Q: A tyrosine on one strand of the target, a DUF6916 domain-containing protein from Pseudomonas, meets the binder's heavy-chain CDR3.

The target is MTIESLLPLVGSCFVSQTSHGSMPLYLYSVEALDRRGLPEHFAAPLSLIFSGSTQQMMSQDNYLLEHAEIGSLKLFLVPVVAPGTAPRDSAHYYQALLS

The starting antibody Fv is VH: QVQLVQSGAEVKKPGSSVKVSCKASGYTFTGYYMHWVRQAPGQGLEWIGYIFWNSGKTEYNQKFKDKATITADESTNTAYMELSSLRSEDTAVYYCARFDHDEAYWGQGTLVTVSS VL: DIQMTQSPSTLSASVGDRVTITCSASSSVLVFHWYQQKPGKAPKLLIYTAENLASGVPARFSGSGSGTEFTLTISSLQPDDFATYYCHQEKSKYWTFGQGTKVEVK

The two are predicted to dock like this:
Amino acid sequence: MTIESLLPLVGSCFVSQTSHGSMPLYLYSVEALDRRGLPEHFAAPLSLIFSGSTQQMMSQDNYLLEHAEIGSLKLFLVPVVAPGTAPRDSAHYYQALLS
Amino acid sequence: QVQLVQSGAEVKKPGSSVKVSCKASGYTFTGYYMHWVRQAPGQGLEWIGYIFWNSGKTEYNQKFKDKATITADESTNTAYMELSSLRSEDTAVYYCARFDHDEAYWGQGTLVTVSS
Amino acid sequence: DIQMTQSPSTLSASVGDRVTITCSASSSVLVFHWYQQKPGKAPKLLIYTAENLASGVPARFSGSGSGTEFTLTISSLQPDDFATYYCHQEKSKYWTFGQGTKVEVK
Repeated sequence: MTIESLLPLVGSCFVSQTSHGSMPLYLYSVEALDRRGLPEHFAAPLSLIFSGSTQQMMSQDNYLLEHAEIGSLKLFLVPVVAPGTAPRDSAHYYQALLS
Repeated sequence: QVQLVQSGAEVKKPGSSVKVSCKASGYTFTGYYMHWVRQAPGQGLEWIGYIFWNSGKTEYNQKFKDKATITADESTNTAYMELSSLRSEDTAVYYCARFDHDEAYWGQGTLVTVSS
Repeated sequence: DIQMTQSPSTLSASVGDRVTITCSASSSVLVFHWYQQKPGKAPKLLIYTAENLASGVPARFSGSGSGTEFTLTISSLQPDDFATYYCHQEKSKYWTFGQGTKVEVK
């Protein structure tokens, strides 16, 4: 997955199927992180921020996400504080890192 | 509590334009999509397009790309939709709408009537 | 280019009836919702992501389906449920609505 392929998907819904039902997550932002000394042939890691319902909290874990355009992705999601641009108390936020 | 409040009803002549506003209260719409939907009298819902605040990106239903222009003003927490070259078939209720995970927020609707 | 077709277009029912409305998509849909709309009012979300009950919606409403076929069920129709119902899909930020199903007093 490249940043160019992910940026058009910002604001679209990824659906995680869990034992407690389907859990919608919206791709809030995609950002290329600093390489920080990575070898030149490695791509910069990507930070994906997802927003989710305040009525459901997802724990840190691996999740299988479905997306209408790109199919299935297995992502390790970590709960994070709301981004500075996010409305207060409007969602729970999660980060995935891709290399 | 999030509320979307739209500008009042408009009566317009064919060939003119109209600008409908949608003010969000309860929190800013930064980081979310604002959609516009129309409903002609006795008809179903028809998607017009959206604006995404973070990037300023807009997209339109092909049917409306030469009819509608969607903008936003962060300082007033207000989205706008301008309709140009109005015709009688543009008579409809126009809604702003936002979908937020497990909740949907709709404005009350703005009736635009186009008649001579 | 996805089309959403609801069936039936109009349904006459009595209080207490089990009501079933279907929505067929021209291609597979992942992000799917149901709305209720009463005359002179904006649509109200009933079911999100095909099967999840929206906040404040009575338990007599339920949704099911995946792929191209989706169903809204009202287990025992109440007076407040006479309205028009719309299916809704989102693909790559593009929205499509079904044509609507009017549920009216028999």

How should the results be read?

A: Every structure and binding change here is a computational prediction, not an observation. Numbering runs sequentially along each chain. The incumbent is the best design so far, and each new design mutates it.

Q: Heavy-chain Tyr32 (CDR1) and Phe52 (CDR2) rest on target Pro87 and Val10; light-chain Ser92 (CDR3) hydrogen-bonds to target Glu69. Does heavy-chain Y32F + F52L + light-chain S92A improve binding, or is it a liability?

A: Neither; it's predicted to be neutral. All three contacts fade, but the pose shifts and light-chain Lys93 bonds to target Gly11's backbone, perhaps compensating.

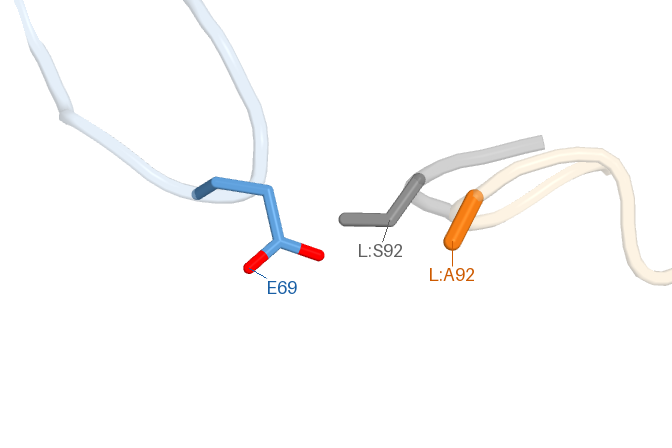
Light-chain S92A beside target Glu69, with the old side chain gray, the new orange and the target blue. Dashes in these pictures mark polar contacts in a single prediction; some don't hold up in repeat predictions, and the text doesn't count them.

Q: In light-chain CDR3, Glu90 grazes target Ser12, Cys13 and Tyr26, while Lys93 bonds to target Pro8's backbone. Say we engineer E90K + K93N. Gain, loss, or no real change?

A: A large predicted loss, with no reliable pose. Reversing one charge and shortening the lysine could each contribute.

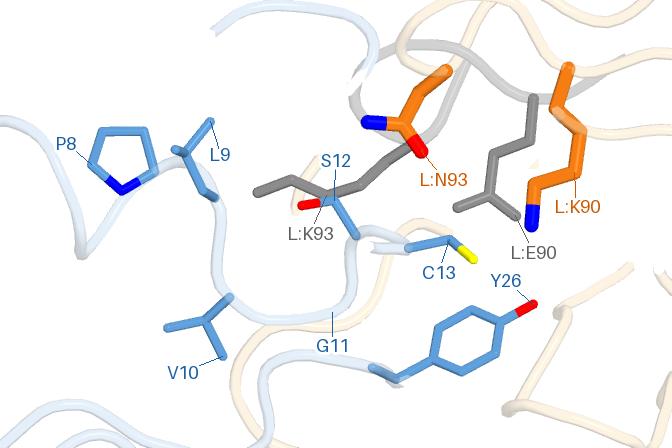
Light-chain E90K + K93N near target Pro8, Ser12 and Tyr26.

Q: Where does heavy-chain Y32F + light-chain S92A land, altering just the contacts with target Pro87 and Glu69?

A: On par with the incumbent, computationally. Both contacts fade again, and heavy-chain Phe99 leaves target Tyr26, while the Gly11 bond reappears. Omitting F52L makes little difference here.

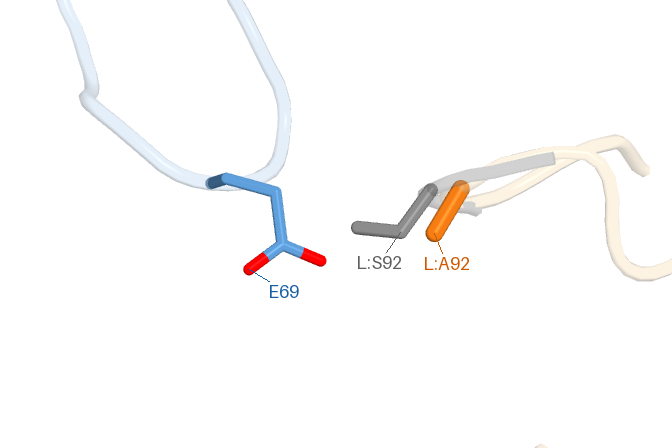
Light-chain S92A beside target Glu69.

Q: Heavy-chain Phe99 (CDR3) lies against target Tyr26, and light-chain Leu30 (CDR1) against target Val15, Glu66 and His67. Is heavy-chain F99G + light-chain L30S an improvement or a liability?

A: A severe predicted liability. No dependable pose emerges, plausibly because two hydrophobic supports vanish together.

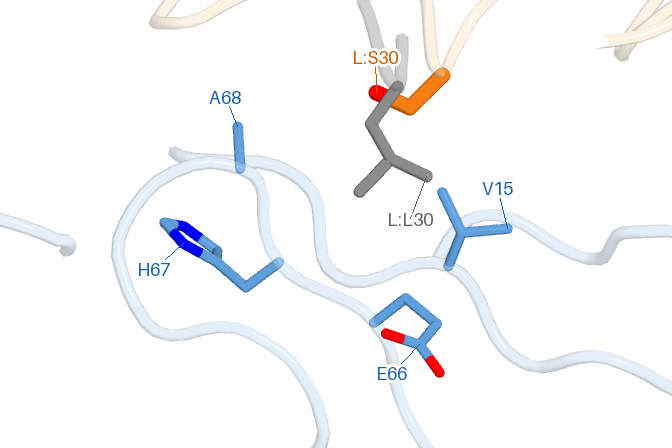
Light-chain L30S near target Val15, Glu66 and His67.

Q: Heavy-chain Lys57 (CDR2) has no lasting contact; His101 (CDR3) touches target Tyr26, Ser51 and Gly52, hydrogen-bonding to Ser51. Would K57R + H101I bring gain, loss or no change?

A: A predicted gain, making this the incumbent. Ile101 trades the bond for packing that extends to target Ser53. Arg57 stays unengaged, and heavy-chain Phe52 loosens from target Val10. Broader packing may help, though neither mutation is isolated.

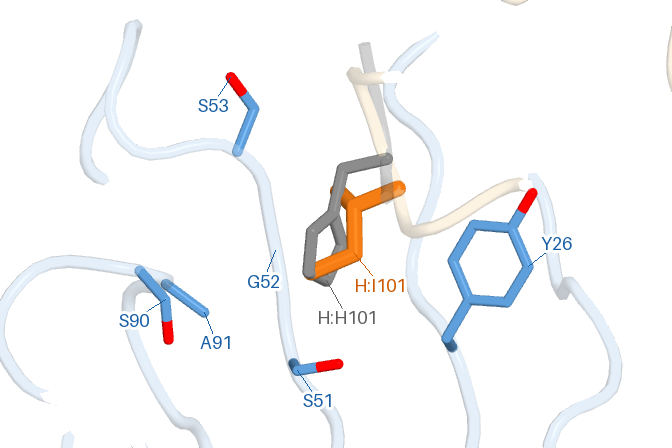
Heavy-chain H101I near target Tyr26, Ser51, Gly52 and Ser53.

Q: Heavy-chain Phe52 now only brushes target Val10, and light-chain Lys93 target Ser12. Where does heavy-chain F52I + light-chain K93Q land?

A: Far below the incumbent in the prediction, without a trustworthy pose. Such faint contacts don't explain the drop.

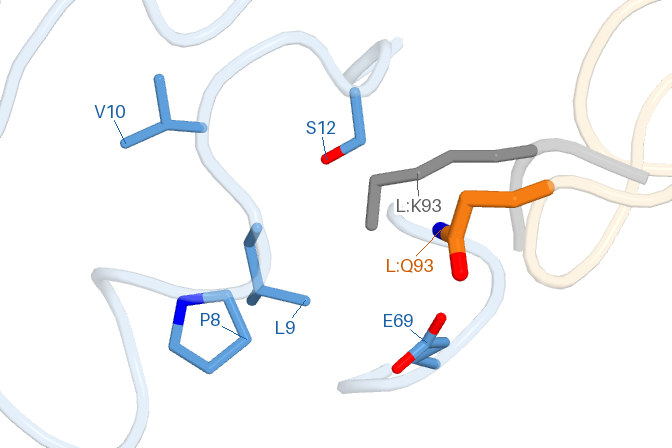
Light-chain K93Q, overlaid on the earlier pose, near target Pro8, Val10 and Ser12.

Q: Heavy-chain Tyr33 (CDR1) bonds to target Val10's backbone and touches Gly11; Asn54 and Ser55 (CDR2) hold nothing steadily. Does Y33V + N54R + S55Y help or hurt?

A: It greatly improves predicted binding and becomes the incumbent. Tyr55 covers target Leu7 and Val10, Arg54 skims Tyr28 and Thr85, and Val33 just reaches Gly11. Heavy-chain Phe52 and Tyr32 also gain packing. Covering that hydrophobic patch is a plausible cause, but the three share the credit.

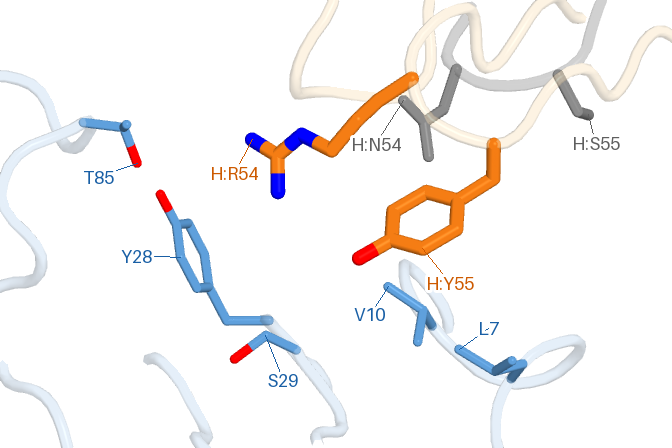
Heavy-chain N54R + S55Y near target Leu7, Val10 and Tyr28.

Q: Heavy-chain Phe52 now contacts target Val10 and Gly11, and Ile101 target Tyr26 and Ser51 through Ser53. Say we introduce F52L + I101H. Gain, loss or neither?

A: A computed gain, and both carry forward. Leu52 keeps Val10, while the restored histidine sits against target Gly52, Asp89 and Ala91. Heavy-chain Asp100 meets target Tyr26, and heavy-chain Tyr32 bonds to target Tyr93. Since reversing an earlier mutation accompanies a gain, context probably matters.

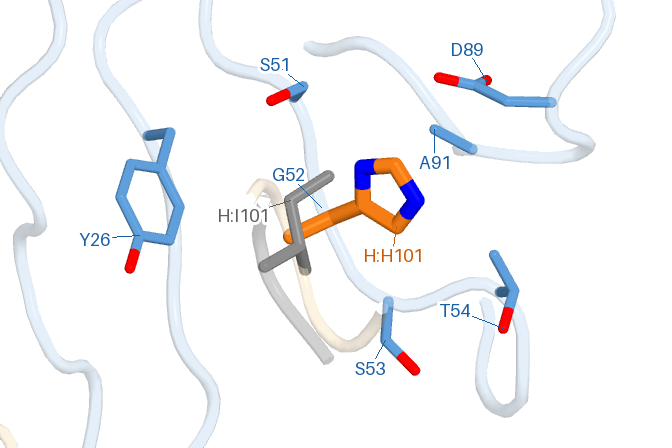
Heavy-chain I101H near target Gly52, Asp89 and Ala91.

Q: Heavy-chain Tyr55 covers target Leu7 and Val10. Light-chain Tyr48 (framework) meets target Pro24, and Ala54 (CDR2) grazes target Gln55. Where does heavy-chain Y55W + light-chain Y48V + A54L land?

A: On par, by prediction, so the incumbent stays. Trp55 additionally reaches target Ser29, while both light-chain positions disengage. These effects may cancel.

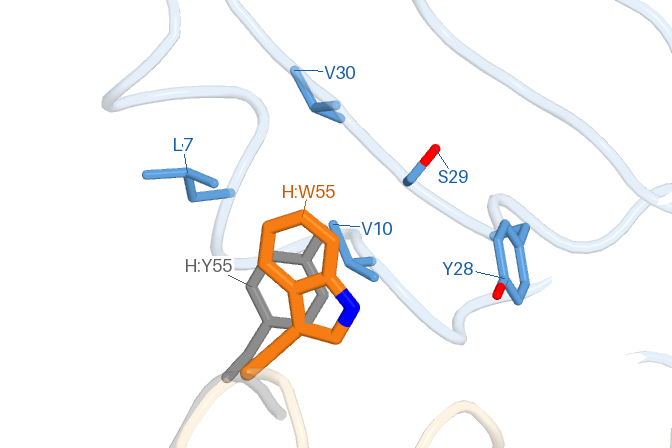
Heavy-chain Y55W near target Leu7, Val10 and Ser29.

Q: Heavy-chain Tyr27 (CDR1) touches target Pro87, and light-chain Val31 (CDR1) target Cys13. Light-chain Lys93 now bonds to the backbone of target Pro8 and Val10, lying along Gly11 and Ser12. Is heavy-chain Y27Q + light-chain V31F + K93R an improvement or a liability?

A: A major predicted liability, leaving no credible pose. Arginine keeps the charge but may fit the backbone poorly; crowding by Phe31 or losing the tyrosine could also be responsible.

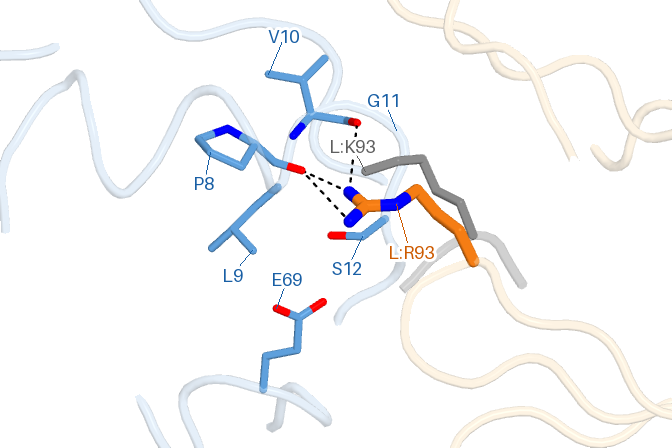
Light-chain K93R near target Pro8, Val10, Gly11 and Ser12.

Q: Heavy-chain Leu52 touches target Val10, and Arg54 now hydrogen-bonds to target Tyr28. Light-chain Glu51 (CDR2) bonds to target Ser22's backbone. What follows from heavy-chain L52F + R54Q + light-chain E51D: gain, loss or neither?

A: A large modelled loss. Phe52 adds target Gly11, but Gln54 and Asp51 lose their bonds, probably through shorter reach. Heavy-chain Tyr55 also leaves target Leu7.

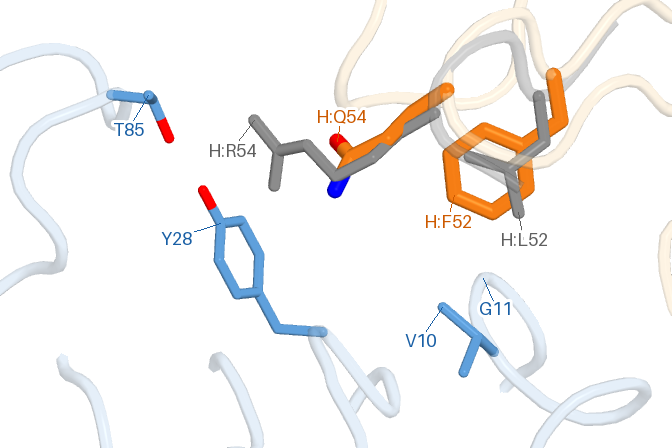
Heavy-chain L52F + R54Q near target Val10, Gly11 and Tyr28.

Q: Heavy-chain Tyr32 nestles against target Tyr28 and Pro87 and bonds to Tyr93; Arg54 also holds Tyr28. Where does Y32G + R54Q land?

A: Far below the incumbent, as computed. Both positions lose contact. R54Q recurring casts suspicion on it, though glycine also removes a well-engaged ring.

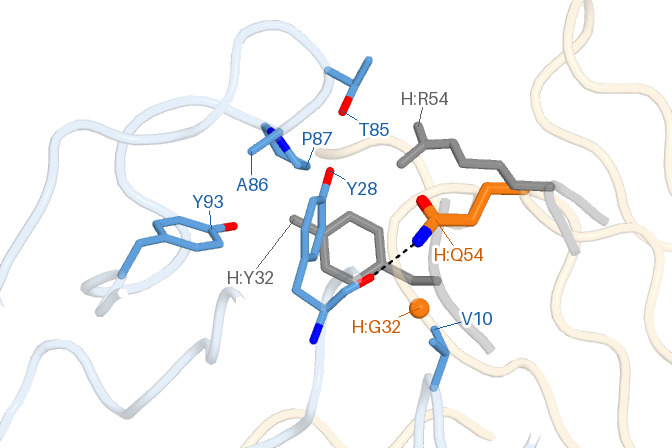
Heavy-chain Y32G + R54Q near target Tyr28, Pro87 and Tyr93.

Q: Heavy-chain Leu52 meets target Val10. In the same chain's CDR3, Asp102 bonds to target Ser53 and Thr54, and Glu103 to Thr54. Does L52D + D102E + E103Y help or hurt?

A: It's a predicted liability. Glu102 still bonds, adding target Gln55, but Tyr103 loses its bond and Asp52 scarcely reaches Val10. A charge likely suits that hydrophobic spot poorly.

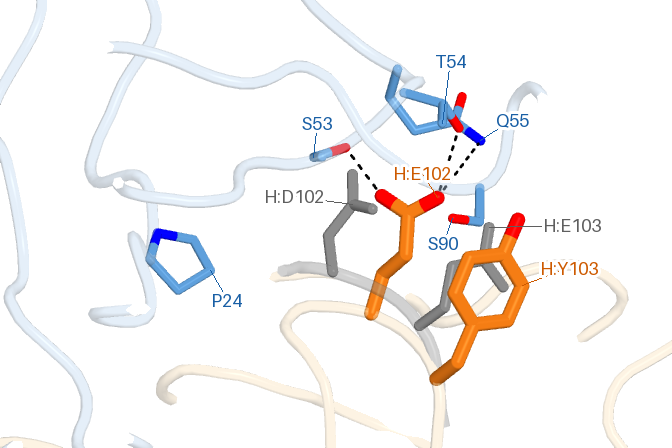
Heavy-chain D102E + E103Y near target Ser53, Thr54 and Gln55.

Q: Heavy-chain Asp102 bonds to target Ser53 and Thr54, light-chain Asn52 (CDR2) to target Ser22's backbone, and light-chain Ser92 to target Glu69. Say we make heavy-chain D102M + light-chain N52K + S92D. Gain, loss or neither?

A: A predicted loss. Met102 packs against target Ser53 and Gln55 without bonding, and Lys52 switches to target His20's backbone. Asp92 loses its bond, possibly repelled by Glu69.

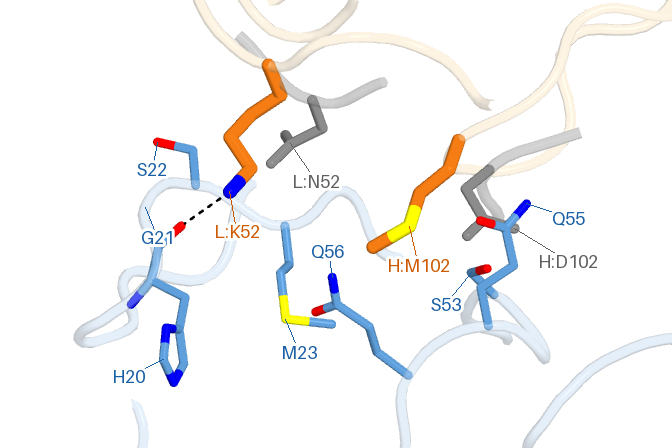
Heavy-chain D102M + light-chain N52K near target His20, Ser22, Ser53 and Gln55.

Q: Heavy-chain Tyr27 rests on target Pro87, and light-chain Leu30 on target Val15, Glu66 and His67. Where does heavy-chain Y27A + light-chain L30N land?

A: Far below the incumbent in predicted binding. Ala27 disengages and Asn30 only skims its patch. Lost hydrophobic packing would fit the earlier results at both positions.

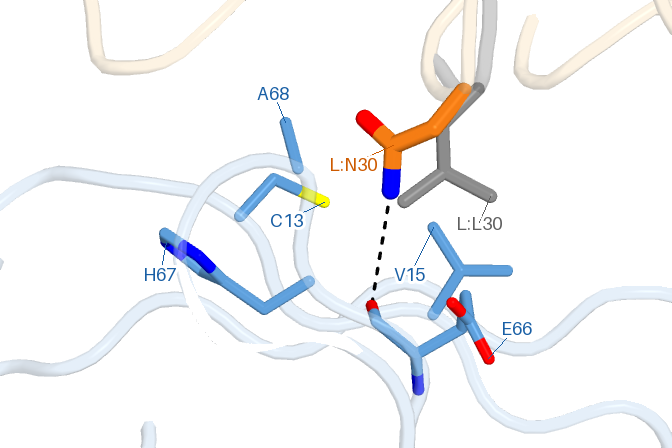
Light-chain L30N near target Val15, Glu66 and His67.

Q: Heavy-chain Arg54 bonds to target Tyr28, His101 contacts target Gly52, Asp89 and Ala91, and Tyr105 (CDR3) grazes Asp89. Is R54M + H101W + Y105R an improvement or a liability?

A: A predicted liability. Trp101 spreads across target Pro24, Tyr26 and Ser51 through Ser53, bonding to Ser51. But Met54 loses its bond, Arg105 is unengaged, and neighboring heavy-chain Asp100 and Asp102 lose packing, which may outweigh that.

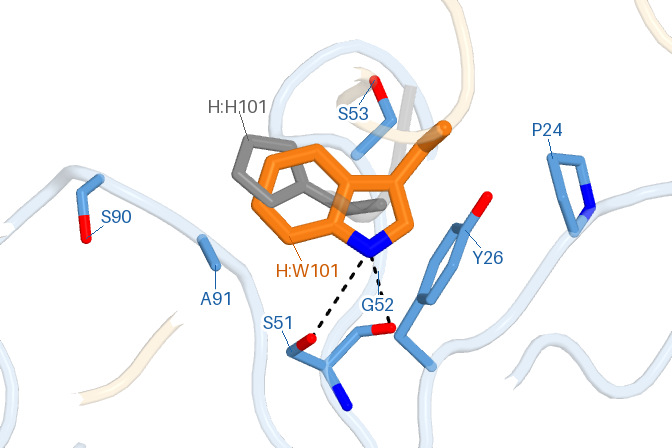
Heavy-chain H101W near target Pro24, Tyr26 and Ser51.

Q: Which design is best overall?

A: The one carrying heavy-chain Y33V + F52L + N54R + S55Y + K57R, with His101 restored. It has a confidently modelled interface and is predicted to bind far better than the start.

Its sequence is VH: QVQLVQSGAEVKKPGSSVKVSCKASGYTFTGYVMHWVRQAPGQGLEWIGYILWRYGRTEYNQKFKDKATITADESTNTAYMELSSLRSEDTAVYYCARFDHDEAYWGQGTLVTVSS VL: DIQMTQSPSTLSASVGDRVTITCSASSSVLVFHWYQQKPGKAPKLLIYTAENLASGVPARFSGSGSGTEFTLTISSLQPDDFATYYCHQEKSKYWTFGQGTKVEVK

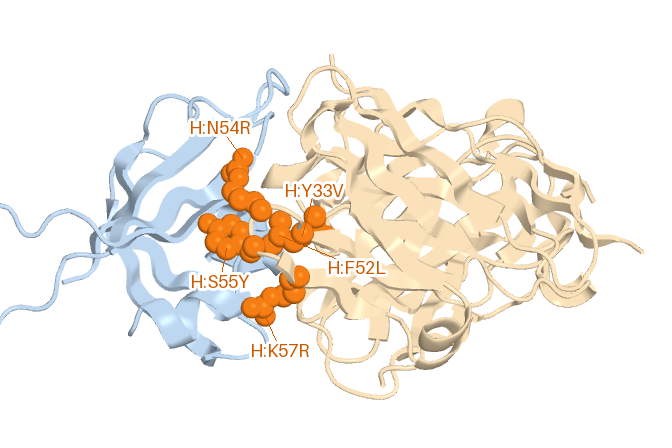
The final complex, target pale blue and binder pale orange, with changed side chains as orange spheres.

Q: What does this target want from a binder?

A: The predictions favor hydrophobic cover: an aromatic at heavy-chain 55 and leucine at 52 over target Leu7 and Val10, heavy-chain Phe99 against target Tyr26, heavy-chain Tyr27 and Tyr32 around target Pro87, and light-chain Leu30 on target Val15.

They also favor polar groups with suitable reach: heavy-chain Arg54 to target Tyr28, heavy-chain Asp102 and Glu103 to target Thr54, light-chain Glu51 to target Ser22, and light-chain Lys93 to the target backbone at Pro8 and Val10. Heavy-chain Arg98 forms a salt bridge with target Asp89, though it is never varied.

They disfavor shrinking the hydrophobic supports, putting charge beside target Val10, and replacing light-chain Lys93 or heavy-chain Arg54. Because the mutations come in groups, each single-position preference remains an inference.